Side-chain replacements in a minibinder against a DUF1905 protein

The surface that the binder covers on this target, a DUF1905 domain-containing protein from Chitinophagaceae, spans strands, loops and helices. It is rich in lysine and arginine, with tyrosines and aliphatic side chains between them. The binder is an acidic, 63-residue chain with three helices. None of these designs has been made or assayed, so every structure and outcome is computed.

Target sequence: MVIKKNAIIDQSDGMHFIGIDTPTAEKFSKKGIKRCICILNGKSSLHVALQSRKEEGYIIYISKRVLKELNLKKGVTVQLELKEDKSTFQFEEAIEWTEVLETDPEAKIIFDQLTPGNKRSILYLITRIKSSDKRIERSLHIAEQLKRGIHSAAKLLKK

Starting binder: DDDVEELFRQLMDDDDKTMDFDTFLEIFHDEYYDDDDGDDDDDELDEAAQEAQELYLKYNGRR

A model of the two together, with the target as the first chain:
């Protein structure tokens, strides 16, 4: 199932988002689908969550990073395509993390057993680092923390 | 603090679904930390992750 429509980038309290009407969002939520691939203007695929808002239906949060990368801003109309995110992690992957886990089977076994949300949080902590050298360093640190029994995303970066 | 807690309440206003922590972390980091032109600042992200989890646990609890 693929939903295609025009949508407007909106902003409230600094947060940028795309509002999704309730009938459209329910086509996903009634099937238990909480995460989607969002394609804006036929370009980059984004891993997004459908977040419910009590009186506003559903939204897709759009980060400032994504807006900058796609040269988008509040008020812009975009072509929106939504479909179920069937990817392994439902999140952007980092080659540095993948390679670290390939060389550290103990850490990989632990990572593979984490909850999907924990996996996404770990990927976020790595993919937000712009320098590949620092992503490698972060990945090595996180792998060691996993082997020490520290699995919470907030604690992985602490000693 | 109080402003961050109010944002969290607004984001978590639907009773049928709690926001997953990873989604909350992305919003919290994007809203309250400037990720534009800084060098790779691991400390900023580390602080955001710790603060986000403290707030998330406060309002959702682990079950």
């Amino acid at each position: 199932m693929v939903i295609k429509k025009n949508a407007i980038i909106d902003q409230s309290d600094g947060m940028h988002f795309i509002g999704i009407d309730t009938p459209t969002a329910e086509k996903f939520s009634k099937k238990g689908i909480k995460r989607c691939i969002c394609i804006l203007n036929g370009k980059s695929s984004l891993h997004v969550a459908l977040q419910s808002r009590k009186e506003e239906g559903y939204i897709i949060y759009i980060s400032k990073r994504v807006l900058k990368e796609l040269n988008l801003k509040k008020g812009v109309t975009v072509q929106l395509e939504l479909k179920e995110d069937k990817s392994t992690f439902q999140f952007e992957e980092a080659i540095e993390w993948t390679e670290v886990l390939e060389t550290d089977p103990e850490a990989k076994i632990i990572f593979d057993q984490l909850t999907p949300g924990n996996k996404r949080s770990i990927l976020y902590l790595i993919t937000r680092i712009k320098s590949s050298d620092k992503r490698i360093e972060r990945s090595l640190h996180i792998a060691e923390q996993l082997k020490r029994g520290i699995h919470s995303a907030a604690k992985l970066l602490k000693k | 603090d109080d402003d961050v807690e109010e944002l969290f309440r607004q984001l978590m206003d639907d009773d049928d679904k709690t926001m997953d922590f990873d989604t909350f972390l992305e919003i919290f980091h994007d809203e309250y930390y400037d990720d534009d032109d800084g060098d790779d600042d691991d400390d900023e992200l580390d602080e955001a992750a710790q603060e986000a989890q403290e707030l998330y646990l406060k309002y959702n609890g682990r079950r």

Each variant is built on, and compared with, the parent sequence, meaning the best design so far. Replacements are always in the binder.

The first variant is D16G+D36G, and the predicted verdict is a gain. Both positions lie in loops. Position 16 has no lasting contact in either form, while position 36 gives up a backbone hydrogen bond to target K130 and now grazes K64 and R65. Binder E31 also gains a hydrogen bond to target Y61. Glycine may let the loops settle more easily, though neither replacement is tested alone. This becomes the parent sequence.

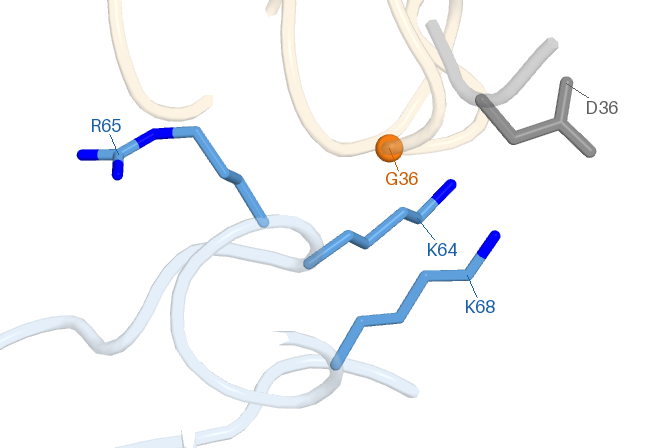
D36G beside target K64, R65 and K68, with the old side chain gray, the new one orange and target residues blue. In every panel, a dashed line is a polar contact in that particular model; some don't hold up in repeat predictions, and the text doesn't count them.

F21T+D39E likely binds far worse than the parent sequence. The variant has no reliable placement on the target. In the parent, F21 of helix 2 only brushes target S121 and A153, and loop residue D39 lies against I129 and K130, hydrogen bonding to the K130 backbone. The phenylalanine might support the binder's own fold, but either replacement could be responsible.

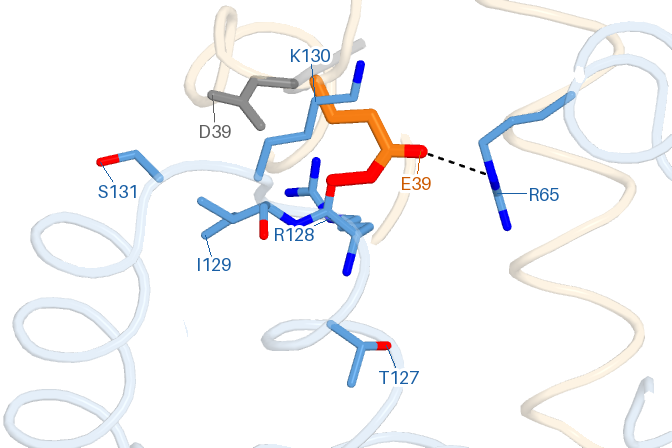
D39E with target R65 and T127 through S131.

For L11T+F21L, the predicted consequence for complex formation is a large loss. Again the model finds no dependable pose. L11 in helix 1 normally rests on target M15 and I59, a hydrophobic patch that a smaller, polar threonine would probably cover poorly. The simultaneous removal of the F21 ring leaves the cause open.

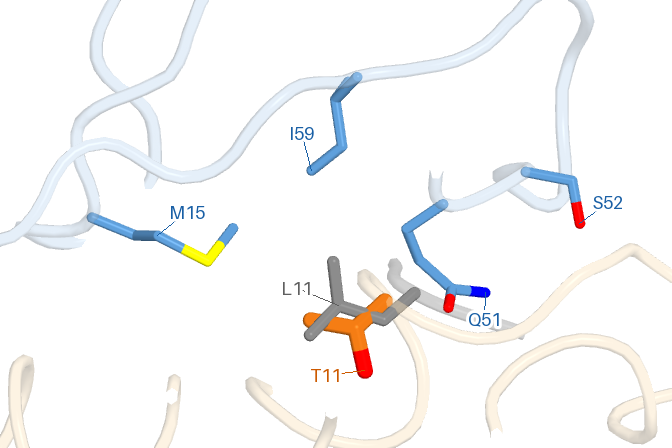
L11T, laid onto the parent's pose, with target M15, Q51, S52 and I59.

In the R9E+A49F variant, the modelled association is much weaker. No convincing complex forms. The parent's R9 in helix 1 is at the fringe of target K54, and A49 in helix 3 just reaches A153 and A154. A phenyl ring may not fit there, but such faint contacts do not explain the result.

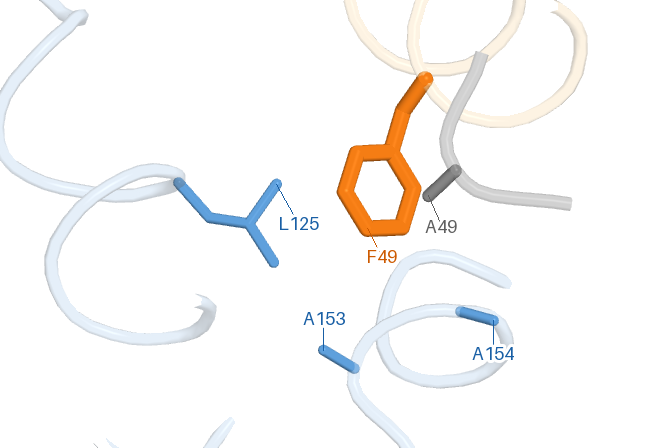
A49F with target L125, A153 and A154.

As a result of D30G, predicted affinity falls sharply. The binder's position becomes uncertain. D30 in helix 2 contacts target Y61, S63 and K64, with hydrogen bonds to Y61 and K64. Glycine removes the side chain and tends to destabilize helices, and both effects may matter.

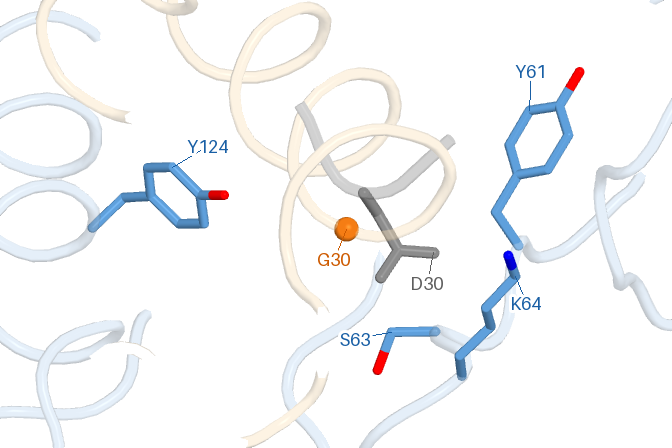
D30G with target Y61, S63, K64 and Y124.

Modelled with the target, L11F+D22E seems a weaker binder. F11 keeps the contacts with target M15 and I59 and reaches R53. In helix 2, E22 retains the salt bridge to target R120 but loses the one to R35. The longer acid may sit less well between the arginines, although the bulkier F11 could also be the cost.

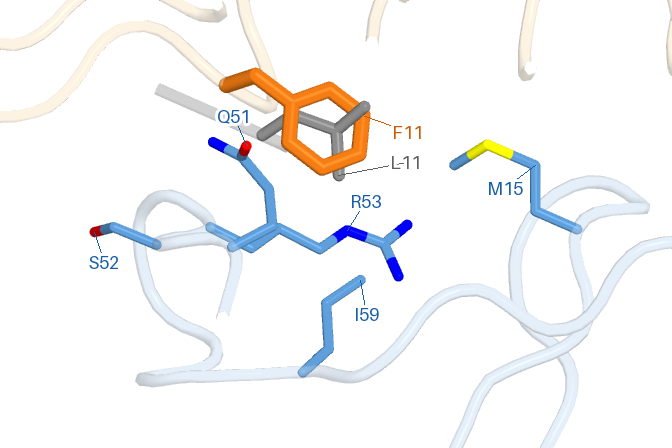
L11F with target M15, Q51, S52, R53 and I59.

E31H+Q53E comes out as a predicted gain. In helix 2, position 31 trades its contacts with target M15 and Y61 for a backbone hydrogen bond to K64, and binder D34 forms a salt bridge with that lysine. In helix 3, E53 touches target S152 and A154 just as glutamine does. The tighter hold on K64 may outweigh a lost bridge from binder D42 to target R138. Both replacements join the parent sequence.

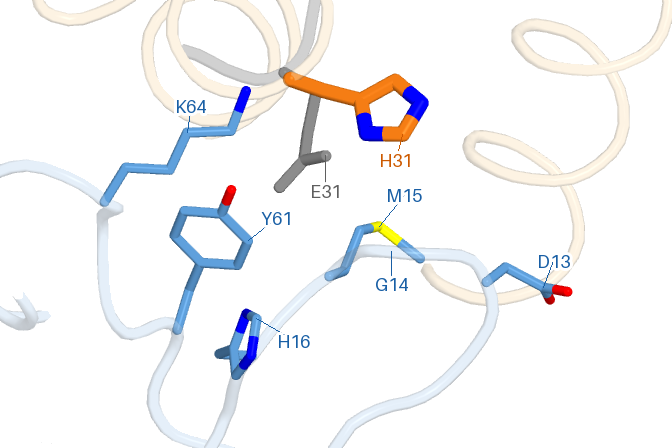
E31H with target D13 through H16, Y61 and K64.

D15S is expected to bind better than the parent sequence. The aspartate in helix 1 has no stable contact, and serine only skims target Q51 through K54. The benefit appears indirect: binder L7, F8 and L11 gain packing on target D13, M15 and Y61, respectively, and binder E6 no longer sits close to the like charge of target D13. Helix 1 seems to seat better, even though binder D30 loses its hydrogen bond to Y61. D15S is carried forward.

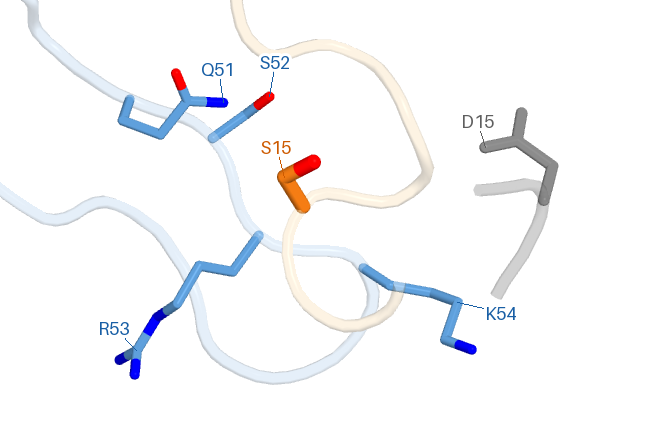
D15S, with the old binder laid onto the new pose, beside target Q51 through K54.

D22N makes essentially no difference to predicted complex formation. The salt bridges to target R35 and R120 give way to a hydrogen bond with R120, while packing on R120 and S121 persists. A neutral polar group of the same size apparently suffices. The parent sequence keeps D22.

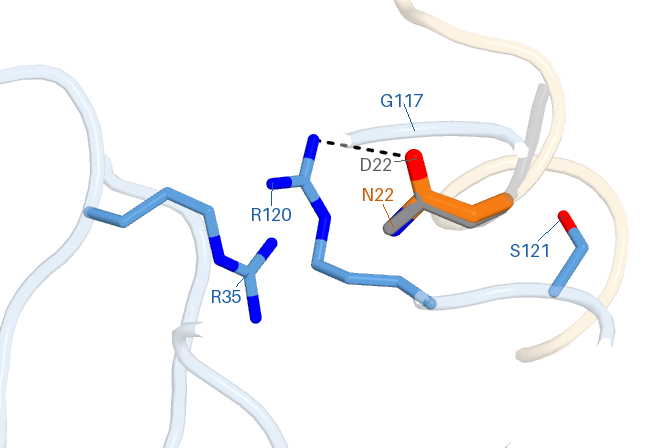
D22N with target R35, G117, R120 and S121.

With L7Q, the modelled interaction is about as strong as the parent's. Glutamine covers target D13 and M15 as leucine does and adds a hydrogen bond to that aspartate's backbone. This helix 1 position seems to accept either chemistry, and L7 stays.

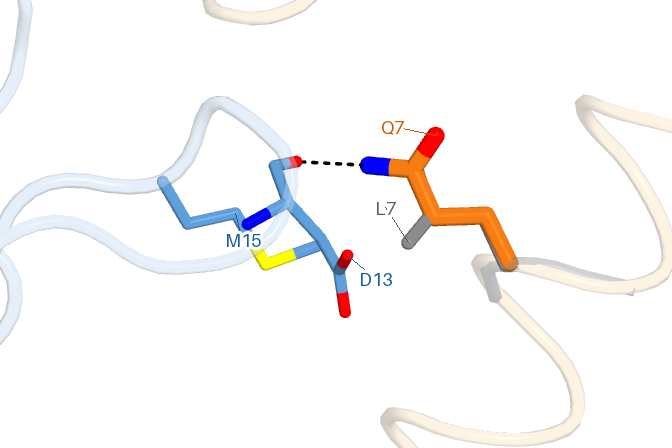
L7Q with target D13 and M15.

I27Y+H29M lowers the expected affinity. In helix 2, Y27 rests on the same target residues as isoleucine, M15 and Y61. M29 still touches target Y124 but loses histidine's hydrogen bond to it and the contact with R128. That polar link is a plausible cost, though the larger Y27 may contribute.

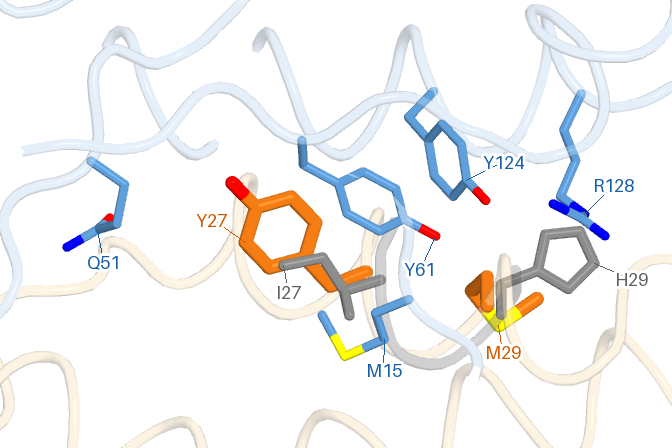
I27Y+H29M with target M15, Q51, Y61, Y124 and R128.

In the model, D30G+D42I appears to bind more weakly. G30 keeps a backbone hydrogen bond to target K64 but no longer packs on S63 and K64. I42 in helix 3 meets target I129 as aspartate does, so its hydrophobicity brings no new partner. The missing side chain at 30 is the likelier cause.

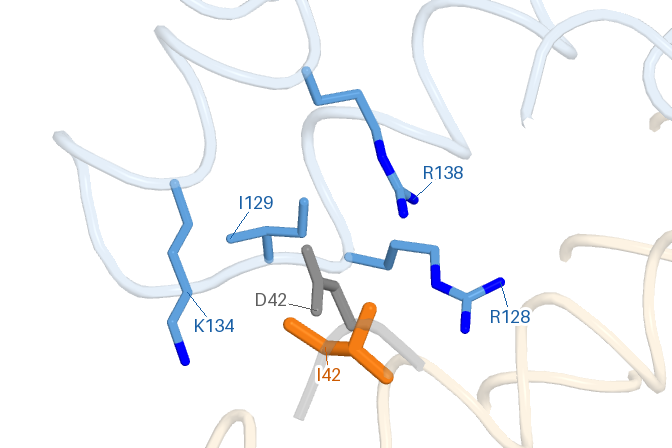
D42I with target R128, I129, K134 and R138.

The computed verdict on T18S+D30Y is a large loss. S18, in a loop, preserves threonine's hydrogen bonds to target Q51 and S52. Y30 lies against target I62 and S63 and abandons K64, suggesting that a bulky neutral ring is a poor substitute for the small acid. Helix 1 also loses packing on target D13 and M15.

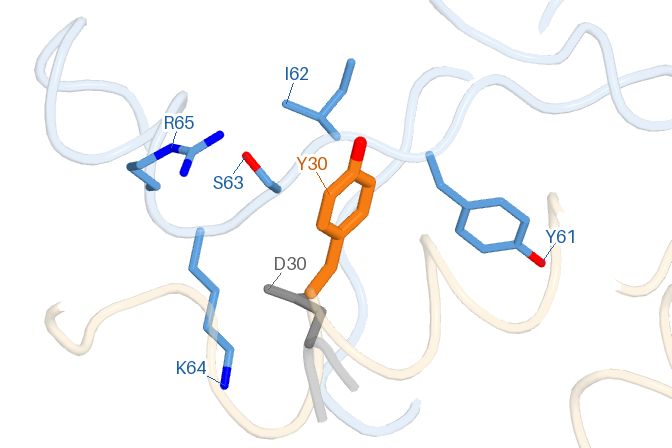
D30Y with target Y61 through R65.

D14E+G38S likely binds about as well as the parent sequence. E14 in helix 1 retains the backbone hydrogen bond with target K54 and adds a salt bridge to R53, while loop residue S38 has no persistent partner. An exposed ion pair may be worth little in water. Neither replacement is kept.

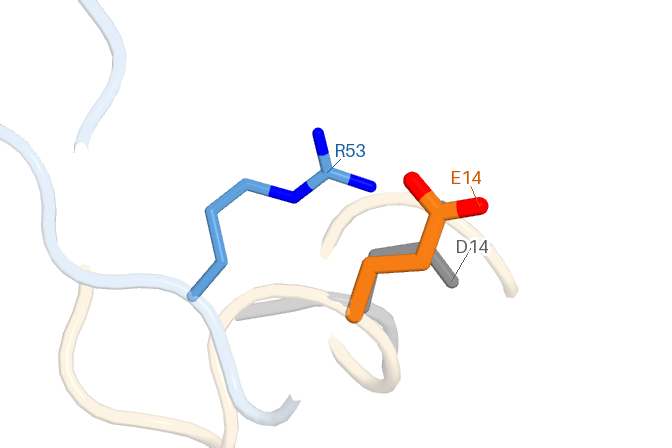
D14E with target R53.

H29L+D30G sets predicted complex formation back greatly. Leucine touches target Y124 without hydrogen bonding to it or reaching R128, and G30 holds target K64 only through the backbone. Stripping two neighbouring polar side chains probably loosens this part of helix 2.

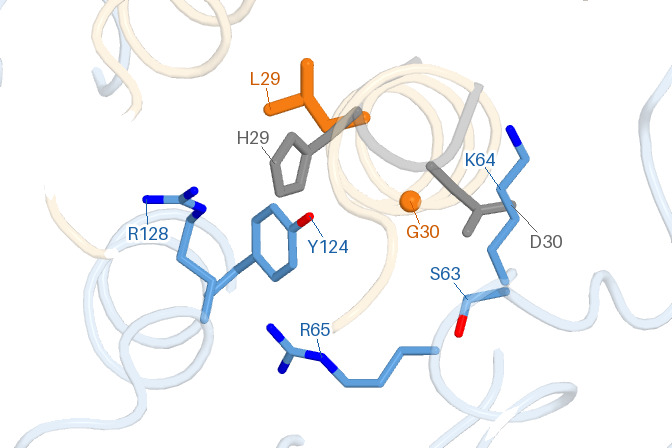
H29L+D30G with target S63, K64, R65, Y124 and R128.

In D30G+Y33D, computed binding is much weaker. Loop residue Y33 normally lies along target K64 and R65, and aspartate exchanges that packing for a salt bridge to R65. With G30 as well, both side chains that cover K64 are gone, and the new charge pair does not appear to compensate.

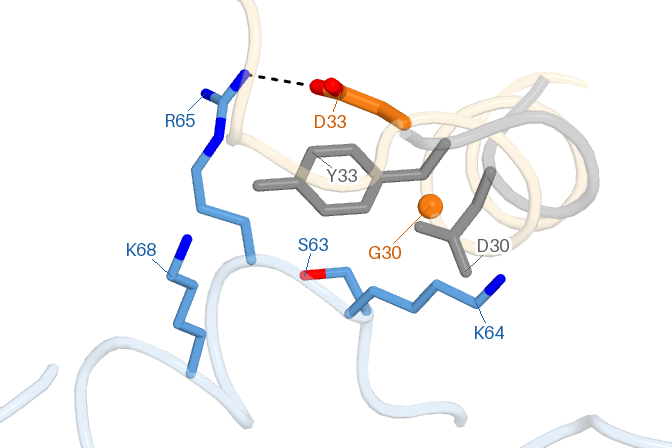
D30G+Y33D with target S63, K64, R65 and K68.

D22Q+E26Q costs predicted affinity. Q22 makes neither arginine salt bridge, and Q26, also in helix 2, keeps target Y124 but leaves F91, which Q22 now touches. Because D22N is tolerated, lost charge at 22 is unlikely to be the whole explanation. The extra length there, or the change at 26, may matter.

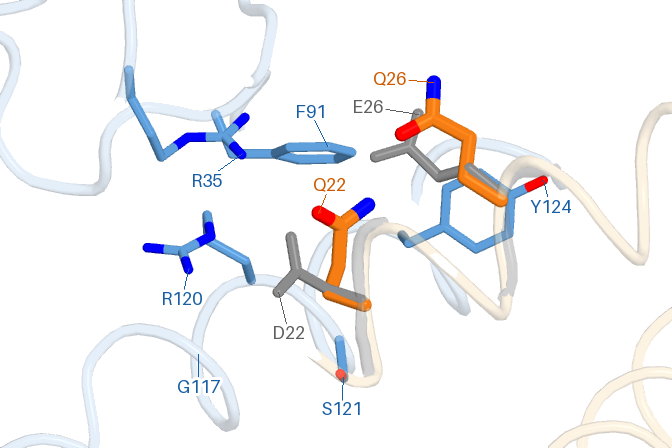
D22Q+E26Q with target R35, F91, G117, R120, S121 and Y124.

L25K+D40E is modelled as a far poorer binder. Position 25 in helix 2 leaves the ring of target Y124 and hydrogen bonds to S121 instead, while loop position 40 has no lasting contact either way. Replacing hydrophobic packing with a positive charge on this basic surface is the probable, though not isolated, cause.

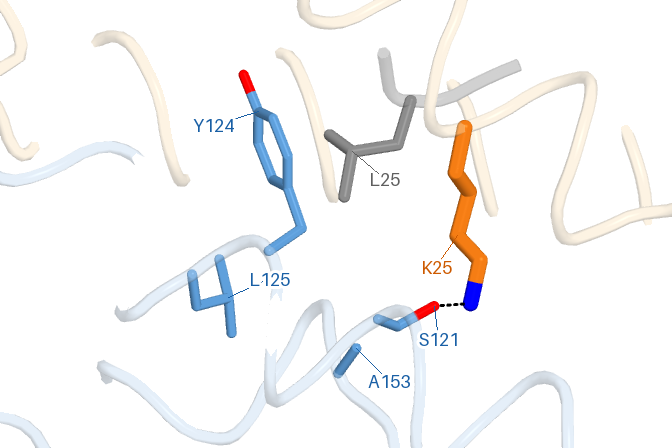
L25K with target S121, Y124, L125 and A153.

D30G alone, now on the current parent sequence, gives a predicted loss. Glycine merely brushes target K64 and Y124. Binder Y33 also slips off K64, and binder D35 loses its salt bridge to target K68, so D30 may help position the following loop.

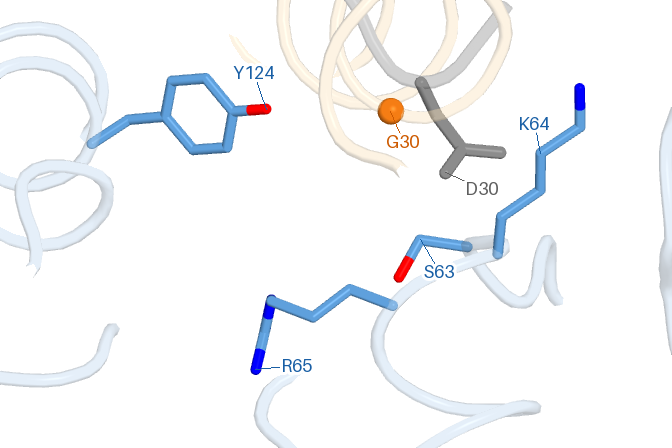
D30G with target S63, K64, R65 and Y124.

The best design is D15S+D16G+E31H+D36G+Q53E. It is predicted to bind far better than the starting sequence, with a confidently modelled interface.

Final binder: DDDVEELFRQLMDDSGKTMDFDTFLEIFHDHYYDDGDGDDDDDELDEAAQEAEELYLKYNGRR

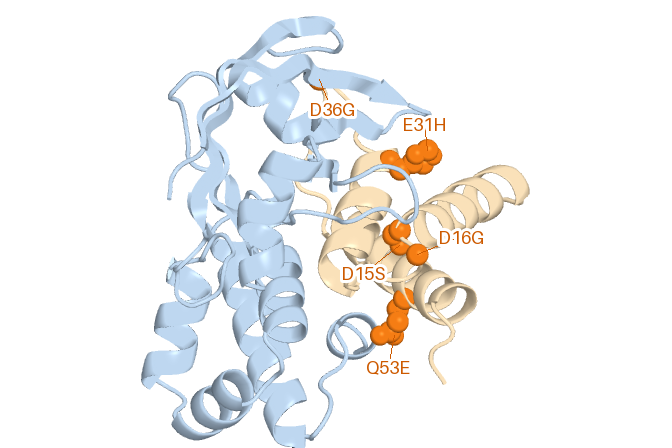
The final complex, with the target pale blue, the binder pale orange and side chains that differ from the start as orange spheres.

The predictions favor a binder that combines acidic or polar groups with hydrophobic cover of the target's M15, Y61 and Y124. The clearest preference is for aspartate at binder position 30, against target S63 and K64, since every variant with glycine or tyrosine there fares worse. Position 22 seems to suit a short polar side chain, aspartate or asparagine, beside target R120. Evidence from paired replacements favors keeping L11 on target M15 and Y61, L25 and the hydrogen-bonding H29 on Y124, Y33 along K64 and R65, and F21 near A153.

The modelled gains all include removing an acid, at 15, 16, 31 or 36, so more negative charge is not automatically better on this basic target. Serine is favored at 15, while positions 7 and 14 tolerate the polar alternatives tried. The predictions argue against glycine or bulk at 30 and, more tentatively, against longer side chains at 22, lysine at 25, a large ring at 49, and trading established packing for an exposed salt bridge.